# Tuning a nanobody against a TetR family regulator

The target is a bacterial transcriptional regulator of the TetR family, a group of DNA-binding proteins. The binding site is a mostly helical surface where acidic side chains and arginines mix with small hydrophobic patches.

Target sequence: MKKKQRLTGAERRIQLMEIGRSVFASKGYEATSIEEVAQQAGVSKPIVYEHFGAKEGLYAAIVDRELEDLVARVSTSIAQGTPRQRFEDAVLAFMAYVKEEPAGFAVLTRDSPTAAARRGLTRVIDDLAQRVSDVFRSEFERAGYPPKVAPIYANALVGMVTQVGHWWAAEGKAFSTENVARHVAALGWMGLRHLPKDPAAPGAKREPRRRS

The binder is a 126-residue nanobody, numbered sequentially rather than by an antibody scheme.

Starting design: EVQLQASGGGLVQAGGSLRLSCAASGRTSLIYAGAWFRQAPGKEREFVTAIILSNGSTSYTDSVKGRFTISRDNAKNTVYLEMNSLKPEDTAVYYCATSRRGSSSRLVLENFYNYWGQGTQVTVSS

A model of the two together, with the target as the first chain:
């Protein structure tokens, strides 16, 4: 049996994106060149330009695919189960992404020298929160909550999990992602479980915890 | 921590049909996609078909289009492969696989899948 076959155009595009992601994750956007990506892939620079147009095109394709992956994992995790299971699984899905796709997470969160007014982590929060907000809007309508406040909760939860993921990747690997997810989910679930429909309305209060 | 059990293989005459099952257990709520791959003797393992569990979107390799159908039963955490009009060249060990990665463009890649079943033999006699 032969070891390898020539790649199709679609397979080549996937290969280039994988190599590009690795280089962008390690060197950052500015230090990465199309020549280096082509060299590692064993192809000429024109082939890379054919698929992506420019460095900007390759980077954009990689970022879009990483955001698609992350949003899809979260959306999948909330599709079934009890409300608590859905929330816990969403946090676990995020942490699994951080663990399984470290290069992808690094590309999504790495600061760019040309983005001095905006941090890479802030960009990820904004983009992910927008995509997650659409999911929350649908769930709030189903549950009788005002759907217009969904972005508030989407941004709060995404920001919390993203910051913990960043910390874990840099410093927190003594804890398993499962353990981290359990703790983060517990914190977030306590808040969601007691959510009033209108916190600004007179008499809006957290539901008291059951006393012994 | 997903375990996959593939079953339903066997011996069948050309033109016949078989239905394979892939039952998932463990933390199945995180599974984004299921797929079938196959490996004929002396050949590399190849993509056959995949399904995105949330919306039922499917993808097929060209040689099985119109003959094979992938489906899922989310309540049973099971993915099926219905194989019709079987040919001797379909003879292979069929492996099911699942992924929690959320990329529709990478469904054909072996390294996209986190979990793999043991495989089930399908033999099509002429």
């Amino acid at each position: 049996m032969k070891k390898k076959q020539r790649l199709t155009g679609a397979e080549r595009r996937i290969q280039l994106m994988e190599i590009g992601r690795s280089v962008f994750a390690s060197k950052g956007y500015e230090a990465t060149s199309i020549e280096e990506v082509a060299q590692q892939a064993g192809v000429s620079k024109p082939i890379v330009y054919e698929h992506f147009g420019a460095k900007e095109g390759l980077y954009a394709a990689i970022v879009d695919r990483e955001l698609e992956d992350l949003v899809a994992r979260v959306s999948t995790s909330i599709a079934q189960g009890t409300p608590r299971q859905r929330f816990e699984d969403a946090v676990l899905a995020f942490m699994a992404y951080v663990k399984e796709e470290p290069a992808g997470f690094a590309v999504l969160t790495r600061d760019s020298p040309t983005a001095a007014a905006r941090r890479g982590l802030t960009r990820v929060i904004d983009d992910l929160a927008q995509r997650v907000s659409d999911v929350f809007r649908s769930e709030f309508e189903r549950a009788g909550y005002p759907p217009k406040v969904a972005p508030i909760y989407a941004n709060a939860l995404v920001g919390m999990v993203t910051q913990v993921g960043h910390w874990w990747a840099a410093e927190g690997k003594a804890f398993s992602t499962e353990n981290v997810a359990r703790h983060v989910a517990a914190l977030g679930w306590m808040g969601l479980r007691h959510l009033p429909k209108d916190p600004a309305a007179p008499g809006a209060k957290r539901e008291p915890r059951r006393r012994s | 921590e997903v375990q996959l059990q593939a079953s339903g293989g066997g011996l069948v005459q050309a033109g016949g049909s078989l239905r394979l099952s892939c039952a998932a257990s463990g933390r199945t709520s995180l599974i984004y996609a299921g797929a079938w791959f196959r490996q004929a003797p002396g050949k590399e393992r190849e993509f056959v078909t995949a399904i995105i569990l949330s919306n039922g979107s499917t993808s097929y390799t060209d040689s099985v289009k119109g003959r094979f159908t992938i489906s899922r039963d989310n309540a049973k955490n099971t993915v099926y492969l219905e194989m019709n009009s079987l040919k001797p060249e379909d003879t292979a060990v069929y492996y099911c696989a699942t992924s929690r990665r959320g990329s529709s463009s990478r469904l054909v890649l072996e390294n996209f899948y986190n979990y793999w079943g043991q495989g089930t033999q399908v033999t099509v006699s002429s």

Each trial mutates the working design, the best one so far, and is compared with it. All structures and outcomes here are computed, not measured in a lab.

## Trial 1: R100T/R106Y

Q: In the binder's CDR3, R100 forms a salt bridge with target E100, and R106 with target E18 and D69. How would affinity compare with R100T/R106Y?

A: Predicted affinity is lower. T100 hardly reaches the target, while Y106 lies against target I14 and hydrogen-bonds to E18 and R65. These neutral contacts probably cannot replace the charge pairs.

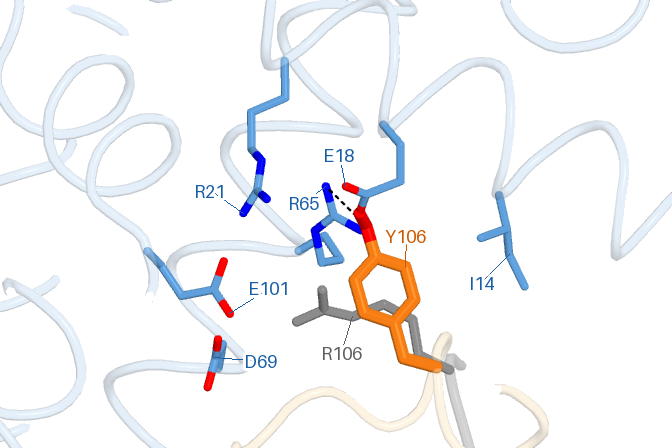
R106Y near target E18, R65 and D69, with the old side chain gray, the new one orange and target residues blue. Dashes in these pictures mark polar contacts in a single prediction; only those that persist from model to model count as bonds in the text.

## Trial 2: R106K/L109Q

Q: Alongside R106 and its salt bridges, CDR3's L109 rests on target I14. What happens to binding with R106K/L109Q?

A: Predicted binding gets much weaker, and no reliable pose emerges. Lysine keeps the charge without arginine's broad hydrogen-bonding group, and glutamine makes a hydrophobic contact polar. Either could be responsible.

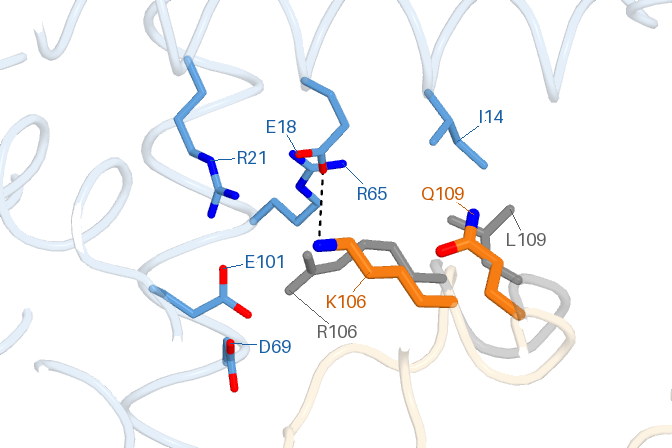
R106K/L109Q near target I14, E18 and D69.

## Trial 3: G102A

Q: G102, in CDR3, hydrogen-bonds through its backbone to target D69. After G102A, how well does the nanobody bind?

A: Far less well, by prediction, with no trustworthy placement. In this design, the loop may sit too close to the helix for an extra methyl group.

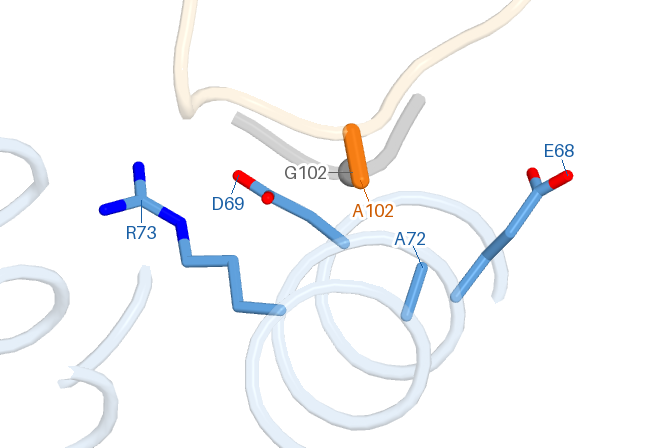
G102A beside target D69, A72 and R73.

## Trial 4: G102F

Q: G102F replaces the same glycine at target D69. Is this variant tighter or looser?

A: Much looser in the prediction, and its pose is uncertain. An aromatic ring plausibly crowds the backbone's approach to the helix.

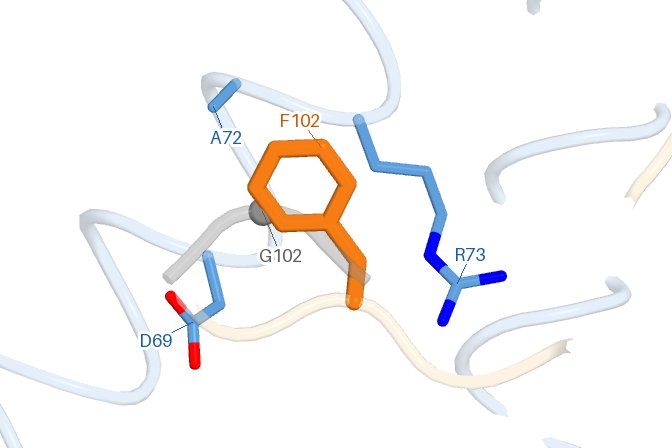
G102F beside target D69, A72 and R73.

## Trial 5: S29R/S54G/G102A

Q: CDR1's S29 hydrogen-bonds to target D89, CDR2's S54 has no steady partner, and G102 holds target D69. How does S29R/S54G/G102A affect binding strength?

A: Predicted strength increases, making this the working design. R29 forms a salt bridge with target D89 and touches L92. The G54 backbone bonds to target T76, while A102 keeps a backbone bond to target D69 and meets A72.

The pose shifts: binder Y32 settles against target R73, T76 and A93, and binder R27 releases D89. G102A alone scored poorly, so its companions may allow a pose with room for the methyl.

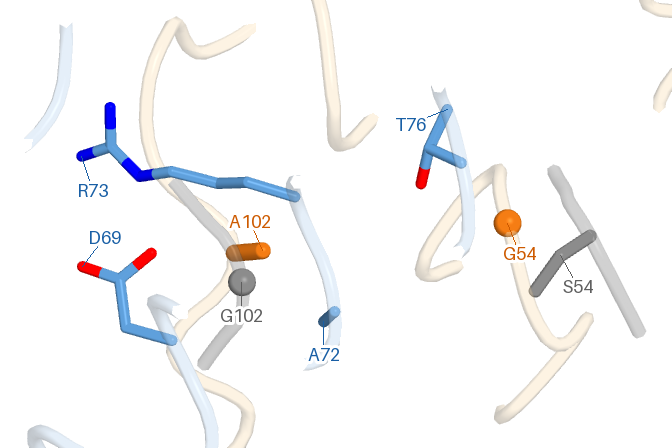
G102A and S54G near target D69, A72 and T76.

## Trial 6: R29Y/S103N/S105T

Q: R29 pairs with target D89, while CDR3's S103 and S105 skim the area around target R65 and E68. How would affinity compare with R29Y/S103N/S105T?

A: Predicted affinity is far lower, without a dependable pose. Losing the charge opposite D89 is a likely cost, though the larger CDR3 residues could also matter.

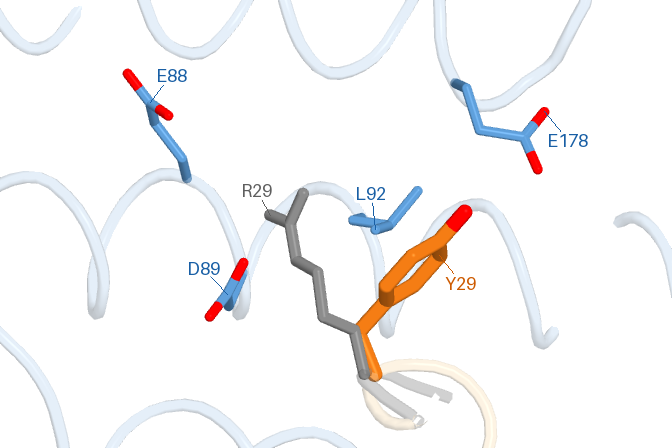
R29Y near target D89 and L92.

## Trial 7: L30Y/A102R

Q: CDR1's L30 sits against target L92 and A96, and A102 against target D69 and A72. What happens with L30Y/A102R?

A: Predicted binding weakens greatly, and the nanobody cannot be placed with confidence. Both mutations add bulk at close contacts, so crowding is a reasonable guess.

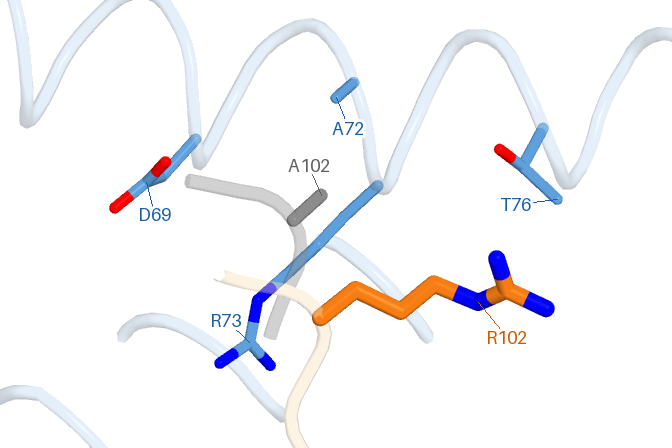
A102R near target D69, A72 and R73.

## Trial 8: R106N

Q: R106 now reaches target E18, D69 and E101, despite the positive R21 and R65 nearby. After R106N, how well does the design bind?

A: Probably less well, the prediction says. N106 contacts only target I14, although binder R101 picks up E18. This isolated change suggests that the arginine's salt bridges outweigh the nearby repulsion.

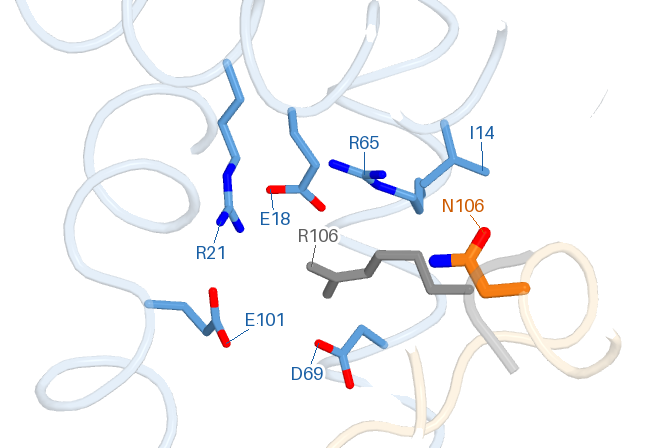
R106N among target I14, E18, D69 and E101.

## Trial 9: R101S/A102G/L109S

Q: Binder R101 pairs with target E101, A102 meets target D69 and A72, and L109 covers target I14. Is R101S/A102G/L109S tighter or looser?

A: Looser, as modelled. S101 hydrogen-bonds to target R73 and G102 keeps D69, but S109 only grazes I14. Binder Y32 also leaves target R73, T76 and A93 for A72. The cost may be spread across these losses.

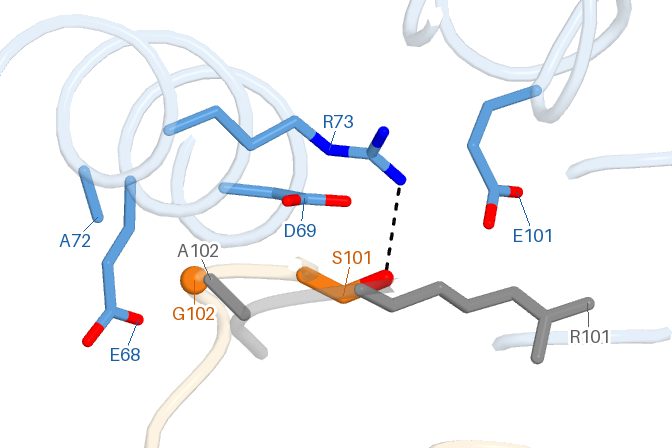
A102G and R101S near target D69, R73 and E101.

## Trial 10: R101L

Q: R101L changes only the arginine paired with target E101. What is the impact on binding strength?

A: Predicted strength decreases. Leucine still touches E101 but cannot complement its charge, which likely explains the drop.

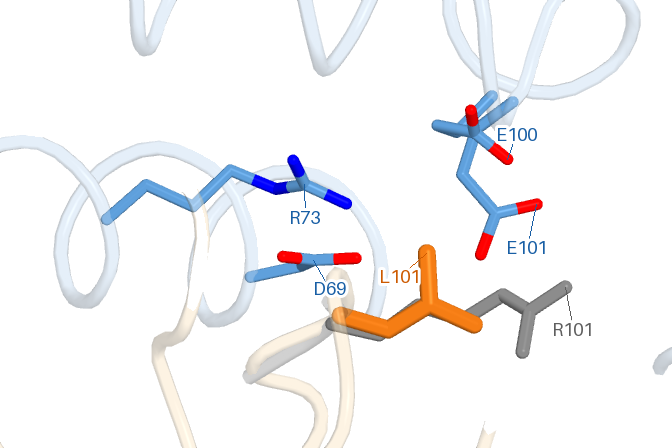
R101L near target R73, E100 and E101.

## Trial 11: S105D

Q: S105 only brushes target I14, R65 and E68. How would affinity compare with S105D?

A: Predicted affinity is higher, and the mutation joins the working design. D105 lies against target R65. No salt bridge appears, but general attraction to that arginine may outweigh repulsion from target E68.

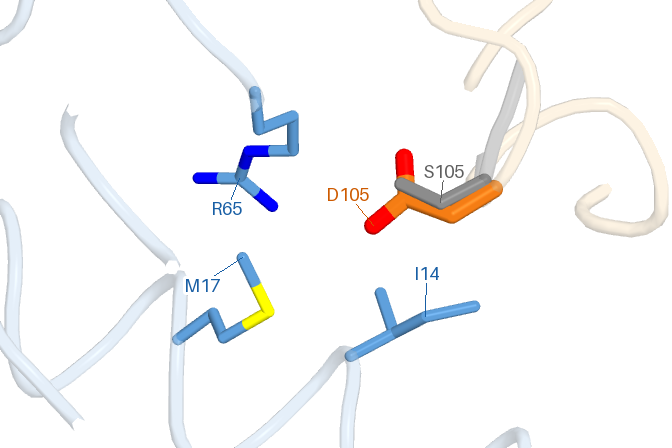
S105D near target I14, M17 and R65.

## Trial 12: I31V/Y32W/D105L

Q: In CDR1, I31 grazes target T76 and Y32 contacts target R73, T76 and A93, while D105 adjoins target R65. What happens with I31V/Y32W/D105L?

A: Predicted binding gets much weaker. The pose moves, with W32 over target D69, A72 and R73, and L105 against target M17, E18, R21 and R65. Binder R101 loses its salt bridge, and A102 and S104 lose their backbone bonds to target D69 and E68. The new contacts, including S104's to R65 and D69, apparently do not compensate.

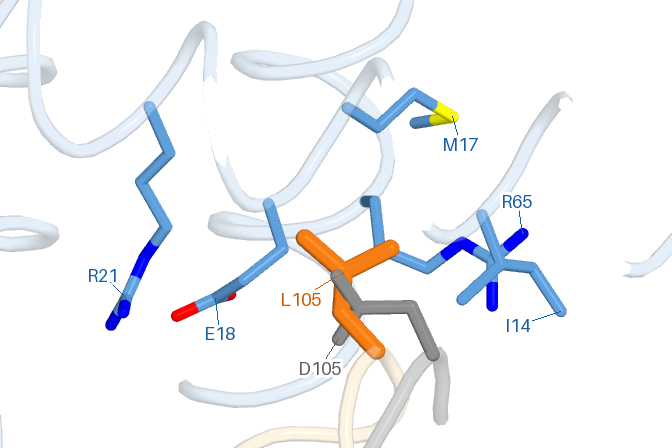
D105L near target M17, E18, R21 and R65, with the old binder laid onto the new pose.

## Trial 13: S103A

Q: S103 lightly touches target R65, E68 and D69. After S103A, how well does the nanobody bind?

A: Less well, by prediction. A103 rests on target R65, and the contacts do not explain the loss. The hydroxyl may help shape the loop or suit these charged surroundings.

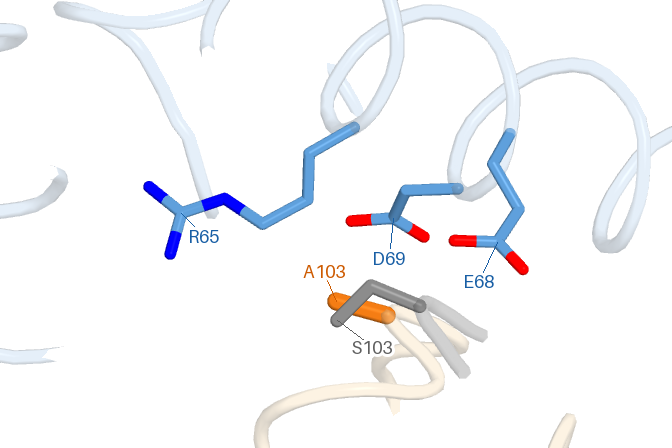
S103A near target R65, E68 and D69.

## Trial 14: L30Y

Q: L30 spans target L92 and A96. With L30Y alone, is the binder tighter or looser?

A: Much looser in the prediction. Y30 keeps L92 but loses A96, suggesting that a flat ring fits this patch less well than branched leucine.

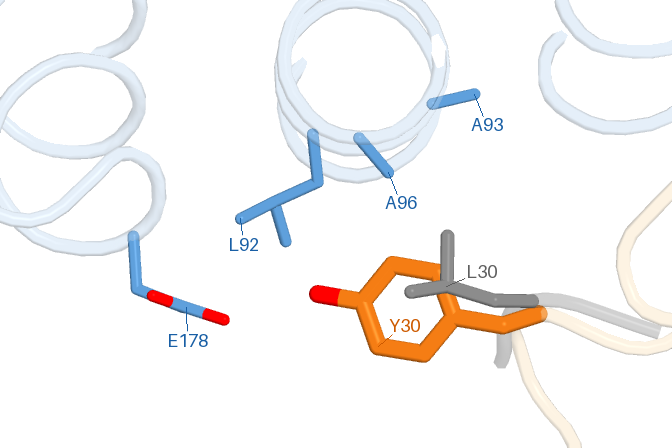
L30Y near target L92, A93 and A96.

## Trial 15: A33Q/I52V

Q: CDR1's A33 has no lasting target contact, and CDR2's I52 just reaches target A72. How does A33Q/I52V affect binding strength?

A: Predicted strength increases, and both mutations are carried forward. Neither gains a contact, so the cause is unclear. Binder D105 no longer sits close to the like-charged target E68, which may reflect a helpful loop adjustment.

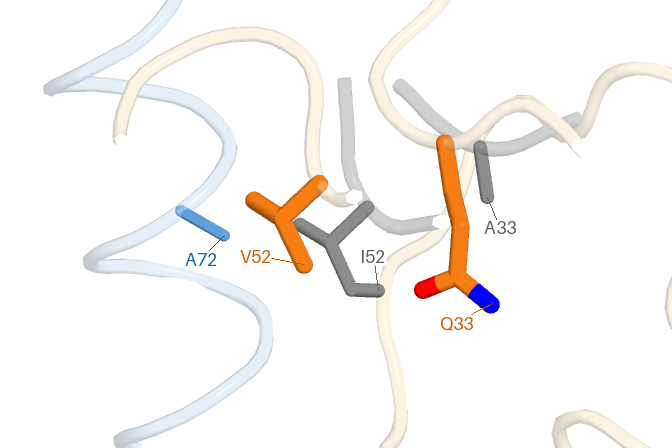
I52V and A33Q, with target A72.

## Trial 16: S103L/R106N

Q: S103 skims target R65 and E68, while R106 pairs with target E18 and contacts I14 and R65. How would affinity compare with S103L/R106N?

A: Predicted affinity is lower. L103 lies against target R65, E68 and D69, but N106 scarcely touches R65. The pose shifts, binder R101 takes over target E18, and G54 loses target T76. Removing R106 probably contributes, as in trial 8.

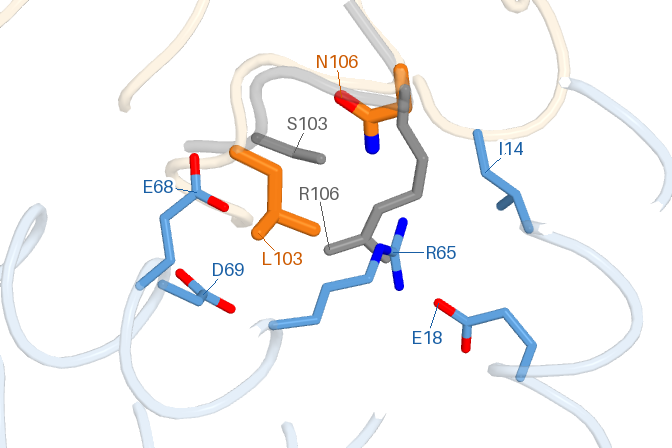
S103L/R106N near target E18, R65, E68 and D69.

## What this target wants

The best design comes from trial 15 and carries S29R/A33Q/I52V/S54G/G102A/S105D. It is predicted to bind far better than the start, with a confidently modelled interface.

Final design: EVQLQASGGGLVQAGGSLRLSCAASGRTRLIYQGAWFRQAPGKEREFVTAIVLGNGSTSYTDSVKGRFTISRDNAKNTVYLEMNSLKPEDTAVYYCATSRRASSDRLVLENFYNYWGQGTQVTVSS

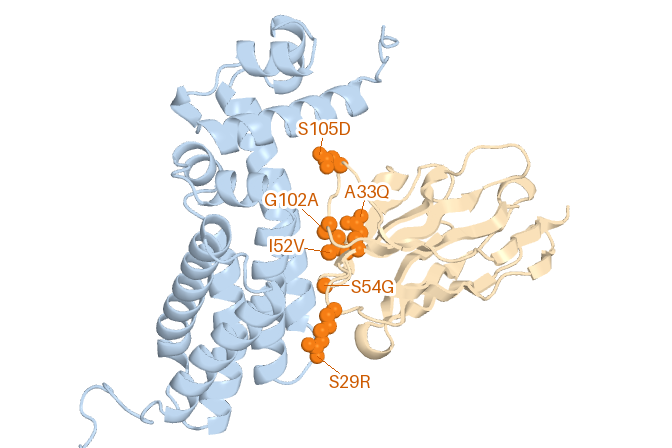
The final complex, with the target pale blue, the binder pale orange and side chains that differ from the start as orange spheres.

The predictions favor binder arginines facing the target's acids: R27 at E178, R29 at D89, R100 at E100 and R106 at E18. Single mutations support keeping R106 and also R101, although R101 has no steady salt bridge in the final model. Near target R65, they favor aspartate at binder position 105 and serine at 103.

The favored packing comes from binder L30 on target L92 and A96, Y32 on target R73, T76 and A93, and L109 on target I14. Backbone hydrogen bonds from binder G54, A102 and S104 reach target T76, D69 and E68, respectively.

The predictions argue against neutralizing the CDR3 arginines, putting tyrosine at 30 or adding bulk at 102. Even alanine at 102 is favored only in company, here with R29 and G54.